# Designing a nanobody against Protocadherin-1

The target is a cadherin domain of human Protocadherin-1.

Target: ERPSYEAELSENSPIGHSVIQVKANDSDQGANAEIEYTFHQAPEVVRRLLRLDRNTGLITVQGPVDREDLSTLRFSVLAKDRGTNPKSARAQVVVTVKDMNDNAPTI

Starting nanobody, numbered sequentially: QVQLQESGGGLVQPGGSLRLSCAASGSISRFYDMGWYRQAPGKQRELVAAINKKGRTYYADSVKGRFTISRDNAKNTVYLQMNSLKPEDTAVYYCTAYDLRRDELYWGQGTQVTVSS

Modelled complex:
């Protein structure tokens, strides 16, 4: 069973909005700077709409998110040791897209 | 297969303007978004602007305030108005359309934009 991250994202969130940070466990003394984060088997929609910082594991909004067409983003992140002893781990990420204006009047 | 045809590229002096057009072979209302990428020689392709089916727009920081993306569903066409052009804007510009149901990104053949004295 793989580690799983869950996050919520309001539709119409601006570019650069922080969604979630994926952080690999590291059993040696290395910091996160020793780990490279990449999307793994992610659908094109995820790569188009989200940015993953390869150094920190921070996921941010990169494109327009529209709840009407897209209620859930599901993908994996691969964390790889950058050193001479390459280890890797995968985590699943599920992002639920929420309507920011659920209480707004219907017109 | 969806086909995208760009037009409107060319040579322009710094400070000038160009309008790029992208005509789709079918209805653009079904695409999740459409947009423009560009690629300068020796560089990676970069997203320049995108517009979704609701008309929301997104721009790269380097072009914000100078470029405007728009769409005309009746003509199945997306436009990129490029104002205050700089030599750094020189690139091949590619129209894209993203089909969410098929998870496919379609690309045009590209149109050259050159900004020089």
């Amino acid at each position: 069973e793989r580690p799983s991250y869950e996050a919520e994202l309001s539709e119409n969130s601006p570019i650069g909005h922080s969604v979630i940070q994926v952080k690999a466990n590291d059993s040696d003394q290395g910091a996160n700077a020793e780990i490279e984060y990449t999307f793994h088997q992610a659908p094109e929609v995820v790569r188009r709409l989200l940015r993953l910082d390869r150094n920190t594991g921070l996921i941010t909004v990169q494109g327009p998110v529209d709840r009407e067409d897209l209620s859930t983003l599901r993908f994996s992140v691969l964390a790889k040791d950058r050193g001479t002893n390459p280890k890797s781990a995968r985590a699943q990420v599920v992002v639920t897209v929420k309507d920011m204006n659920d209480n707004a009047p219907t017109i | 297969q969806v086909q995208l045809q760009e037009s409107g590229g060319g040579l322009v002096q710094p400070g000038g303007s160009l309008r790029l057009s992208c005509a789709a072979s079918g209805s653009i209302s079904r695409f999740y978004d459409m947009g423009w990428y560009r690629q300068a020689p020796g560089k990676q392709r970069e997203l320049v602007a995108a517009i979704n089916k609701k008309g929301r727009t997104y721009y790269a920081d380097s072009v914000k305030g100078r470029f405007t993306i728009s769409r005309d569903n009746a003509k199945n066409t997306v436009y990129l108005q490029m104002n205050s052009l700089k030599p750094e804007d020189t690139a091949v510009y590619y129209c894209t359309a993203y089909d969410l149901r098929r998870d496919e990104l379609y690309w045009g053949q590209g149109t050259q934009v050159t900004v020089s004295s």

All structures and changes in binding come from computational predictions, not measurements.

## The aromatic contacts and their neighbours

Q: The starting design is the first template, the best design so far. Its Tyr32, in CDR1, rests against target Leu49, Asp66, Asp69 and Leu70 and hydrogen-bonds to the backbone of Pro64 and Asp66. Does Y32D improve binding?

A: No, predicted binding is worse, with no reliable pose. The new carboxylate is probably repelled by the target's two aspartates.

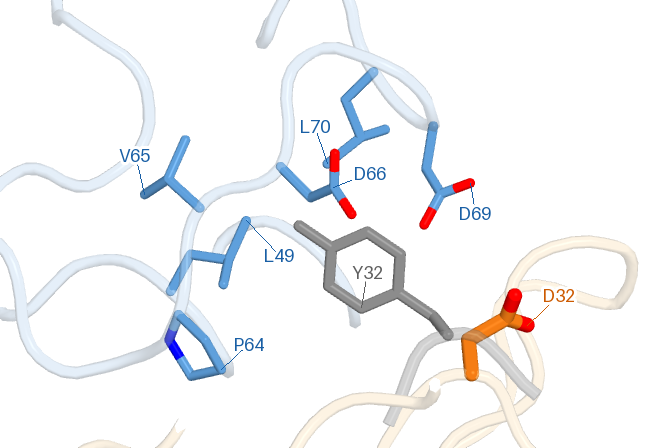
Y32D near target Leu49, Asp66 and Asp69, with the old side chain gray, the new one orange and target residues blue. Dashes in these pictures mark polar contacts in a single prediction; only those that persist from model to model count as bonds in the text.

Q: Binder Ala50, in CDR2, grazes target Arg48. In CDR3, Tyr98 lies against target Glu44, Val45 and Arg48, hydrogen-bonding to the Val45 backbone, while Leu100 touches Val45, Asp69 and Leu70. Might A50S/Y98D/L100D make a weaker binder?

A: Yes, it is predicted to be weaker, and its placement is uncertain. Trading two bulky side chains for acids beside an acidic surface is a plausible cause, though no edit is isolated.

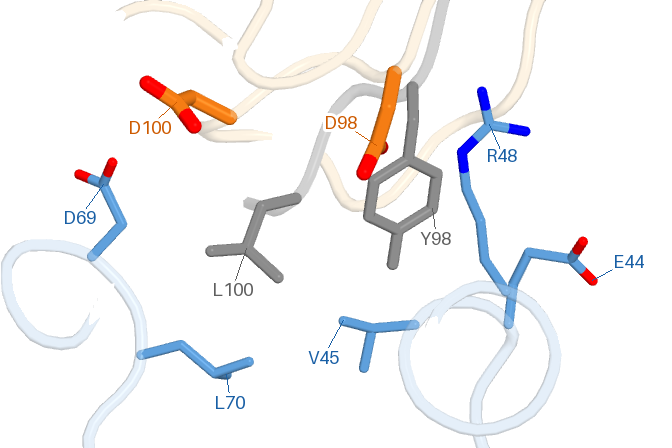
Y98D/L100D laid onto the template's pose, near target Glu44, Val45, Arg48, Asp69 and Leu70.

Q: Binder Tyr58, in CDR2, covers target Ile15, Gly63 and Pro64, and Leu105, in CDR3, touches Glu44 and Arg48. Tyr32 has its original contacts. What happens to binding with Y32F/Y58V/L105A?

A: It likely goes up, and this variant becomes the template. Phe32 keeps the packing without the hydrogen bonds, Val58 touches target Gly63 and Pro64, and Ala105 makes only faint contact. Binder Leu47 now reaches target Ile15, while binder Tyr37 loses its hydrogen bond to Arg48. Smaller side chains may let the surfaces settle together, but no single edit can take the credit.

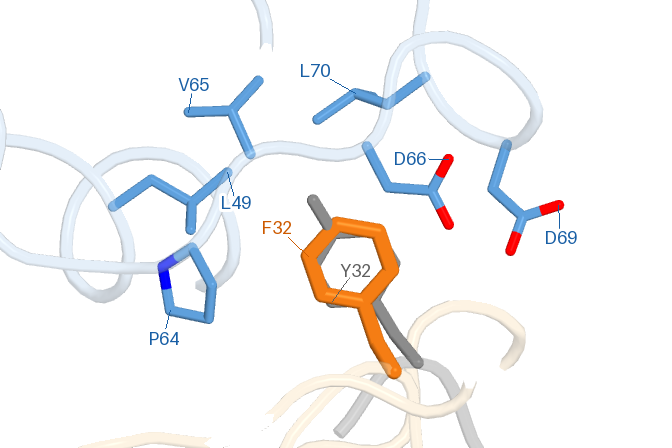
Y32F near target Leu49, Pro64, Asp66, Asp69 and Leu70.

## CDR3 at the start of the target helix

Q: Binder Asp103 sits against target Pro43 and Glu44 and hydrogen-bonds to the backbone of Glu44 and Val45. Is D103R likely to gain or lose affinity?

A: It is likely to lose a great deal, and no convincing pose emerges. Aspartate probably caps the exposed backbone NH groups where the helix begins. Arginine's side chain cannot accept those hydrogen bonds.

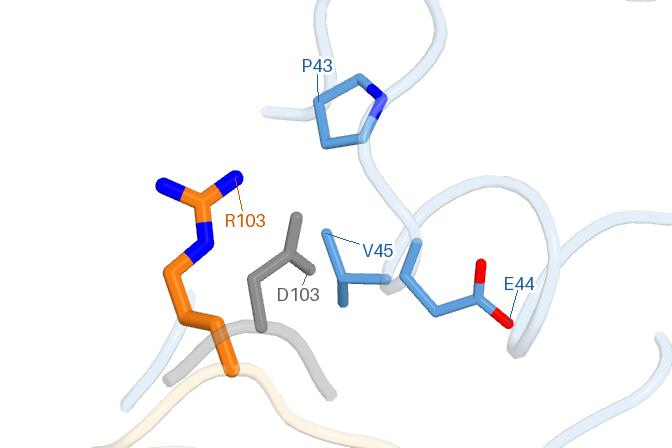
D103R laid onto the template's pose, near target Pro43, Glu44 and Val45.

Q: Does D103S, which puts a small hydroxyl at those same backbone contacts, undermine what the template does well?

A: Yes, predicted binding falls sharply and the pose is unresolved. Serine can cap helices, so this site seems to need aspartate's particular reach or charge.

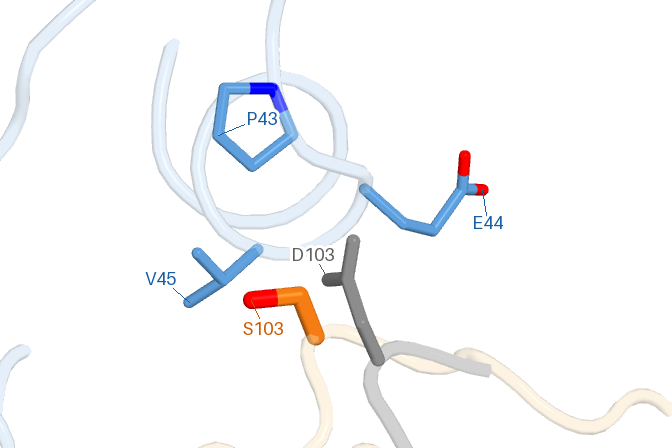
D103S near target Pro43, Glu44 and Val45.

## CDR1 and contacts across the binding face

Q: Binder Phe32 nestles against target Leu49, Asp66, Asp69 and Leu70. What is the verdict on F32N?

A: Neutral: predicted binding is about the same, and Phe32 stays. Asn32 swaps the ring's packing for a hydrogen bond to target Asp69, while binder Tyr98 loses its hydrogen bond to Val45 and Leu100 its contact there. The new bond may offset these losses. Tolerance of the similarly sized asparagine suggests that aspartate's problem was charge.

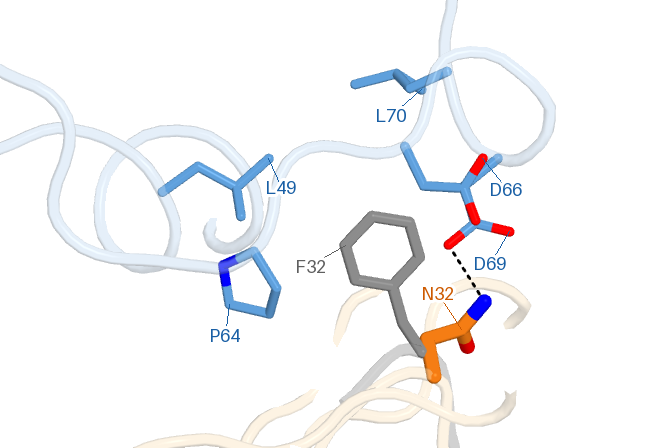
F32N near target Leu49, Asp66, Asp69 and Leu70.

Q: Binder Gly35, in CDR1, has no consistent target contact, Val58 touches target Gly63 and Pro64, and Asp103 holds the helix backbone. Does G35Y/V58A/D103Q improve binding?

A: No, predicted binding is far worse, without a dependable pose. Losing Asp103 could be enough, given the single edits there, but the other two changes may contribute.

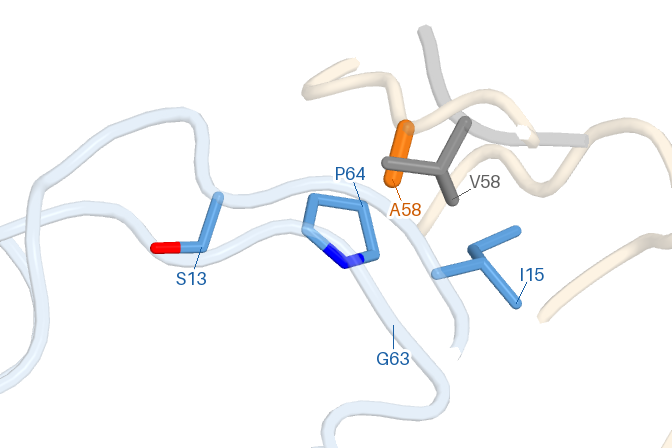
V58A near target Ser13, Ile15, Gly63 and Pro64.

Q: Binder Tyr59, in CDR2, only brushes target Ile15. Gly35 makes no lasting contact, and Tyr98 lies along the target helix. Might G35Y/Y59V/Y98F weaken the binder?

A: Yes, it is predicted to be much weaker, and its position is unclear. A large ring in place of Gly35 could crowd neighbouring binder residues, but this trial cannot separate the edits.

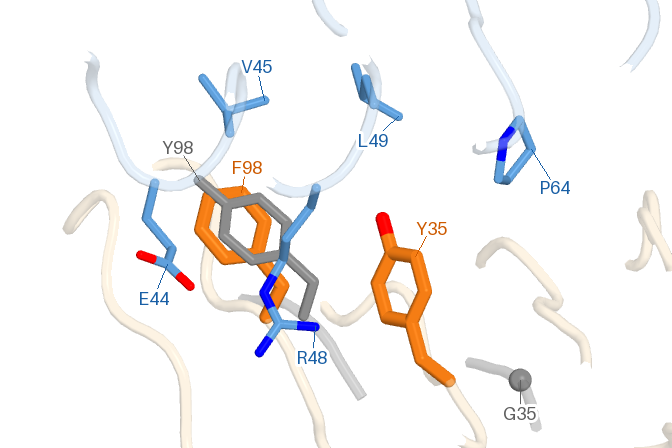
Y98F/G35Y near target Glu44, Val45, Arg48, Leu49 and Pro64.

Q: Binder Ala105 skims target Glu44 and Arg48. What happens to binding with A105K?

A: It likely drops steeply, and the complex cannot be modelled with confidence. Although lysine could pair with target Glu44, it may instead crowd this edge or be repelled by Arg48.

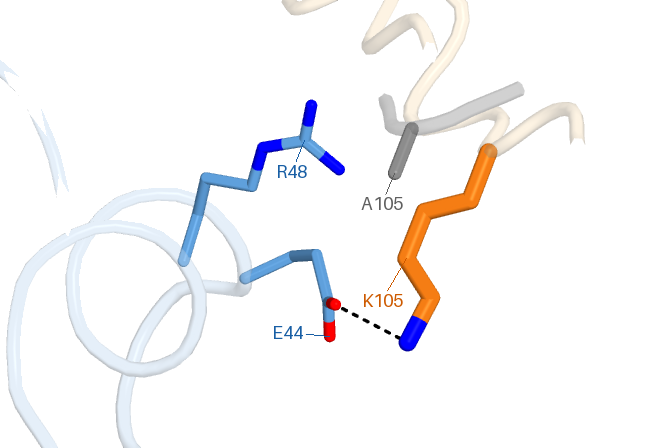
A105K near target Glu44 and Arg48.

Q: Binder Lys54, in CDR2, forms salt bridges with target Asp66 and Glu68. Val58 meets target Gly63 and Pro64, and Tyr98 meets Glu44, Val45 and Arg48. Is K54H/V58M/Y98E likely to gain or lose affinity?

A: A large loss is likely, with no trustworthy pose. Histidine, mostly neutral, would be a poor salt-bridge partner, and glutamate would bring like charge near target Glu44. Each edit's share is unknown.

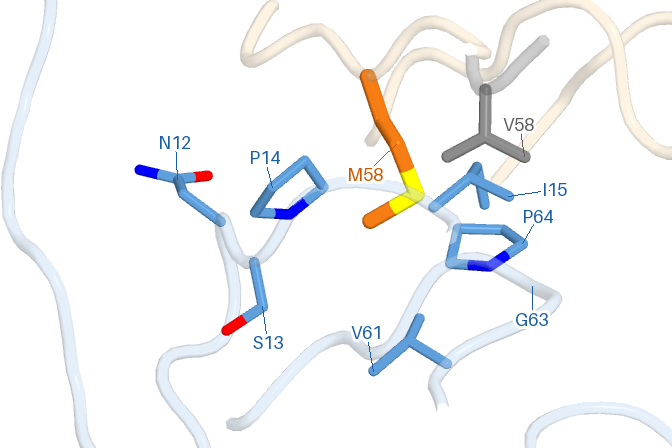
V58M near target Asn12, Ile15, Gly63 and Pro64.

Q: Binder Tyr98 offers the target helix both a ring and a backbone hydrogen bond. Does Y98S undermine the template?

A: Yes, predicted binding is far weaker, and no clear pose is found. Serine retains a hydroxyl but is presumably too short to fill the space beside target Glu44, Val45 and Arg48.

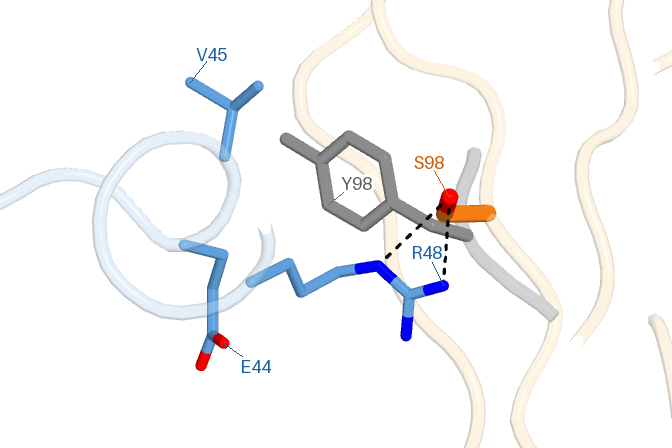
Y98S near target Glu44, Val45 and Arg48.

## CDR1 between the target's helix and acidic loop

Q: Binder Phe32 touches target Leu49, Asp66, Asp69 and Leu70 without hydrogen bonding. What is the verdict on F32Y?

A: Favourable: predicted binding improves, making this the template. Tyr32 keeps the packing and regains its hydrogen bonds to the backbone of target Pro64 and Asp66, which probably explains the gain. Binder Arg56 also hydrogen-bonds to target Asn12. The earlier improvement therefore seems to have come from Y58V, L105A or both, despite Y32F.

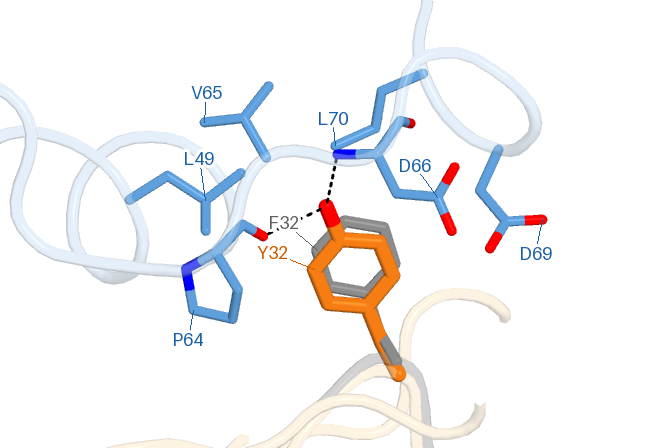
F32Y near target Leu49, Pro64, Asp66, Asp69 and Leu70.

Q: Binder Asp33, in CDR1, forms a salt bridge with target Arg48 and touches Pro64. Does D33Y improve binding?

A: No, predicted binding is worse. Tyr33 hydrogen-bonds to target Arg48 and lies against Arg48, Leu49 and Pro64, and binder Trp107 also reaches Arg48. However, the salt bridge is gone, as is Tyr32's bond to the Pro64 backbone. The extra packing apparently cannot repay those losses.

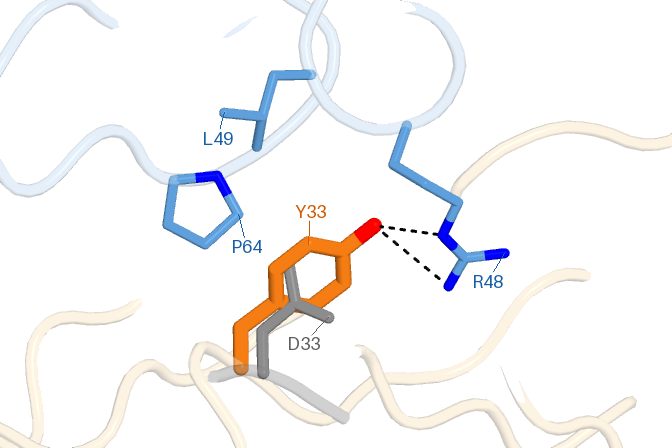
D33Y near target Arg48, Leu49 and Pro64.

## The helix face and the base of CDR2

Q: Binder Tyr98 still leans on target Glu44, Val45 and Arg48 and hydrogen-bonds to the Val45 backbone. Might Y98F alone weaken the binder?

A: It is predicted to be stronger, in fact, and becomes the template. Phe98 keeps the packing without the hydrogen bond, and binder Ala105 loses touch with target Glu44. The hydroxyl's bond may not have repaid the cost of shedding water. This points to G35Y or Y59V in the earlier triple edit, although that template had Phe32.

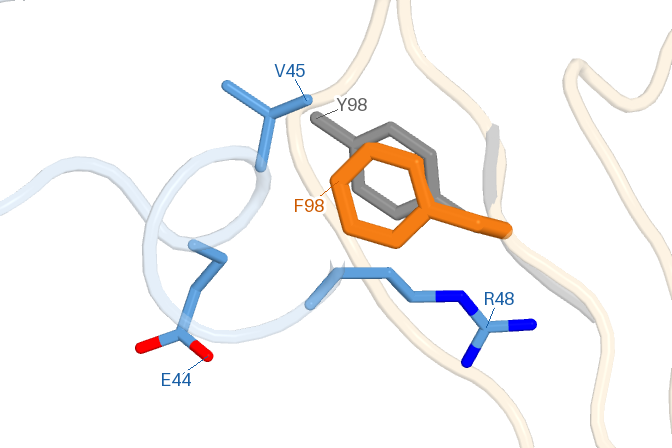
Y98F near target Glu44, Val45 and Arg48.

Q: Binder Phe98 presses against target Glu44, Val45 and Arg48. What happens to binding with F98L?

A: It likely goes down. Leu98 touches the same residues, so the contacts alone do not explain the loss. A flat ring may fit this surface better than a branched chain.

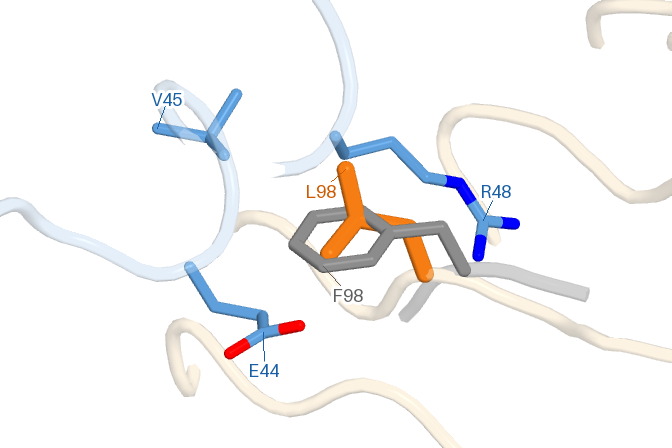
F98L near target Glu44, Val45 and Arg48.

Q: Binder Ile51, in CDR2, has no regular contact with the target. Is I51Y likely to gain or lose affinity?

A: It is likely to lose substantially. Tyr51 makes no steady contact either, while binder Val58 leaves target Gly63 and binder Gln44 gains a hydrogen bond to target Arg51. Position 51 usually faces a nanobody's core, so a larger residue may distort CDR2 and shift the pose.

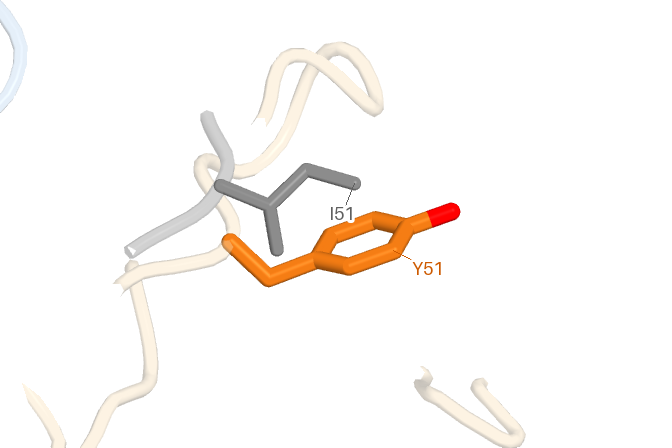
I51Y, with no target residue close enough to be drawn.

## What the target wants

The best design carries Y58V/Y98F/L105A. It is predicted to bind far better than the start, although its modelled interface is only moderately certain.

Final nanobody: QVQLQESGGGLVQPGGSLRLSCAASGSISRFYDMGWYRQAPGKQRELVAAINKKGRTVYADSVKGRFTISRDNAKNTVYLQMNSLKPEDTAVYYCTAFDLRRDEAYWGQGTQVTVSS

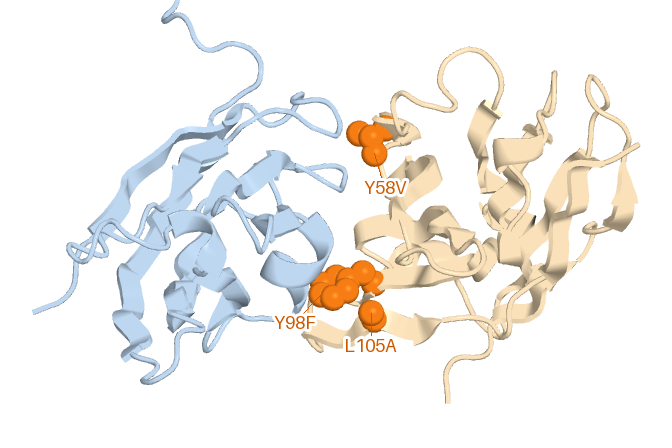
The final complex, with the target pale blue, the binder pale orange and side chains that differ from the start as orange spheres.

Along the target helix, the predictions favor binder Asp103 against the backbone of Glu44 and Val45, phenylalanine at 98, and Asp33 paired with target Arg48. At the acidic loop, they favor Tyr32, which combines packing with backbone hydrogen bonds. They also favor the smaller Val58 and Ala105, tested as a pair.

The best model retains binder Lys54 against target Asp66 and Glu68, and Leu100 against Val45, Asp69 and Leu70, though neither was edited alone. Binder Leu47 touches target Ile15, Arg56 pairs with Glu11, and Thr96 hydrogen-bonds to Arg48.

The predictions argue against an acid at binder position 32, a small or non-aromatic residue at 98, lysine at 105, tyrosine at 33 or 51, and replacing Asp103. Tyrosine at 35 is also suspect, but was tried only alongside other edits.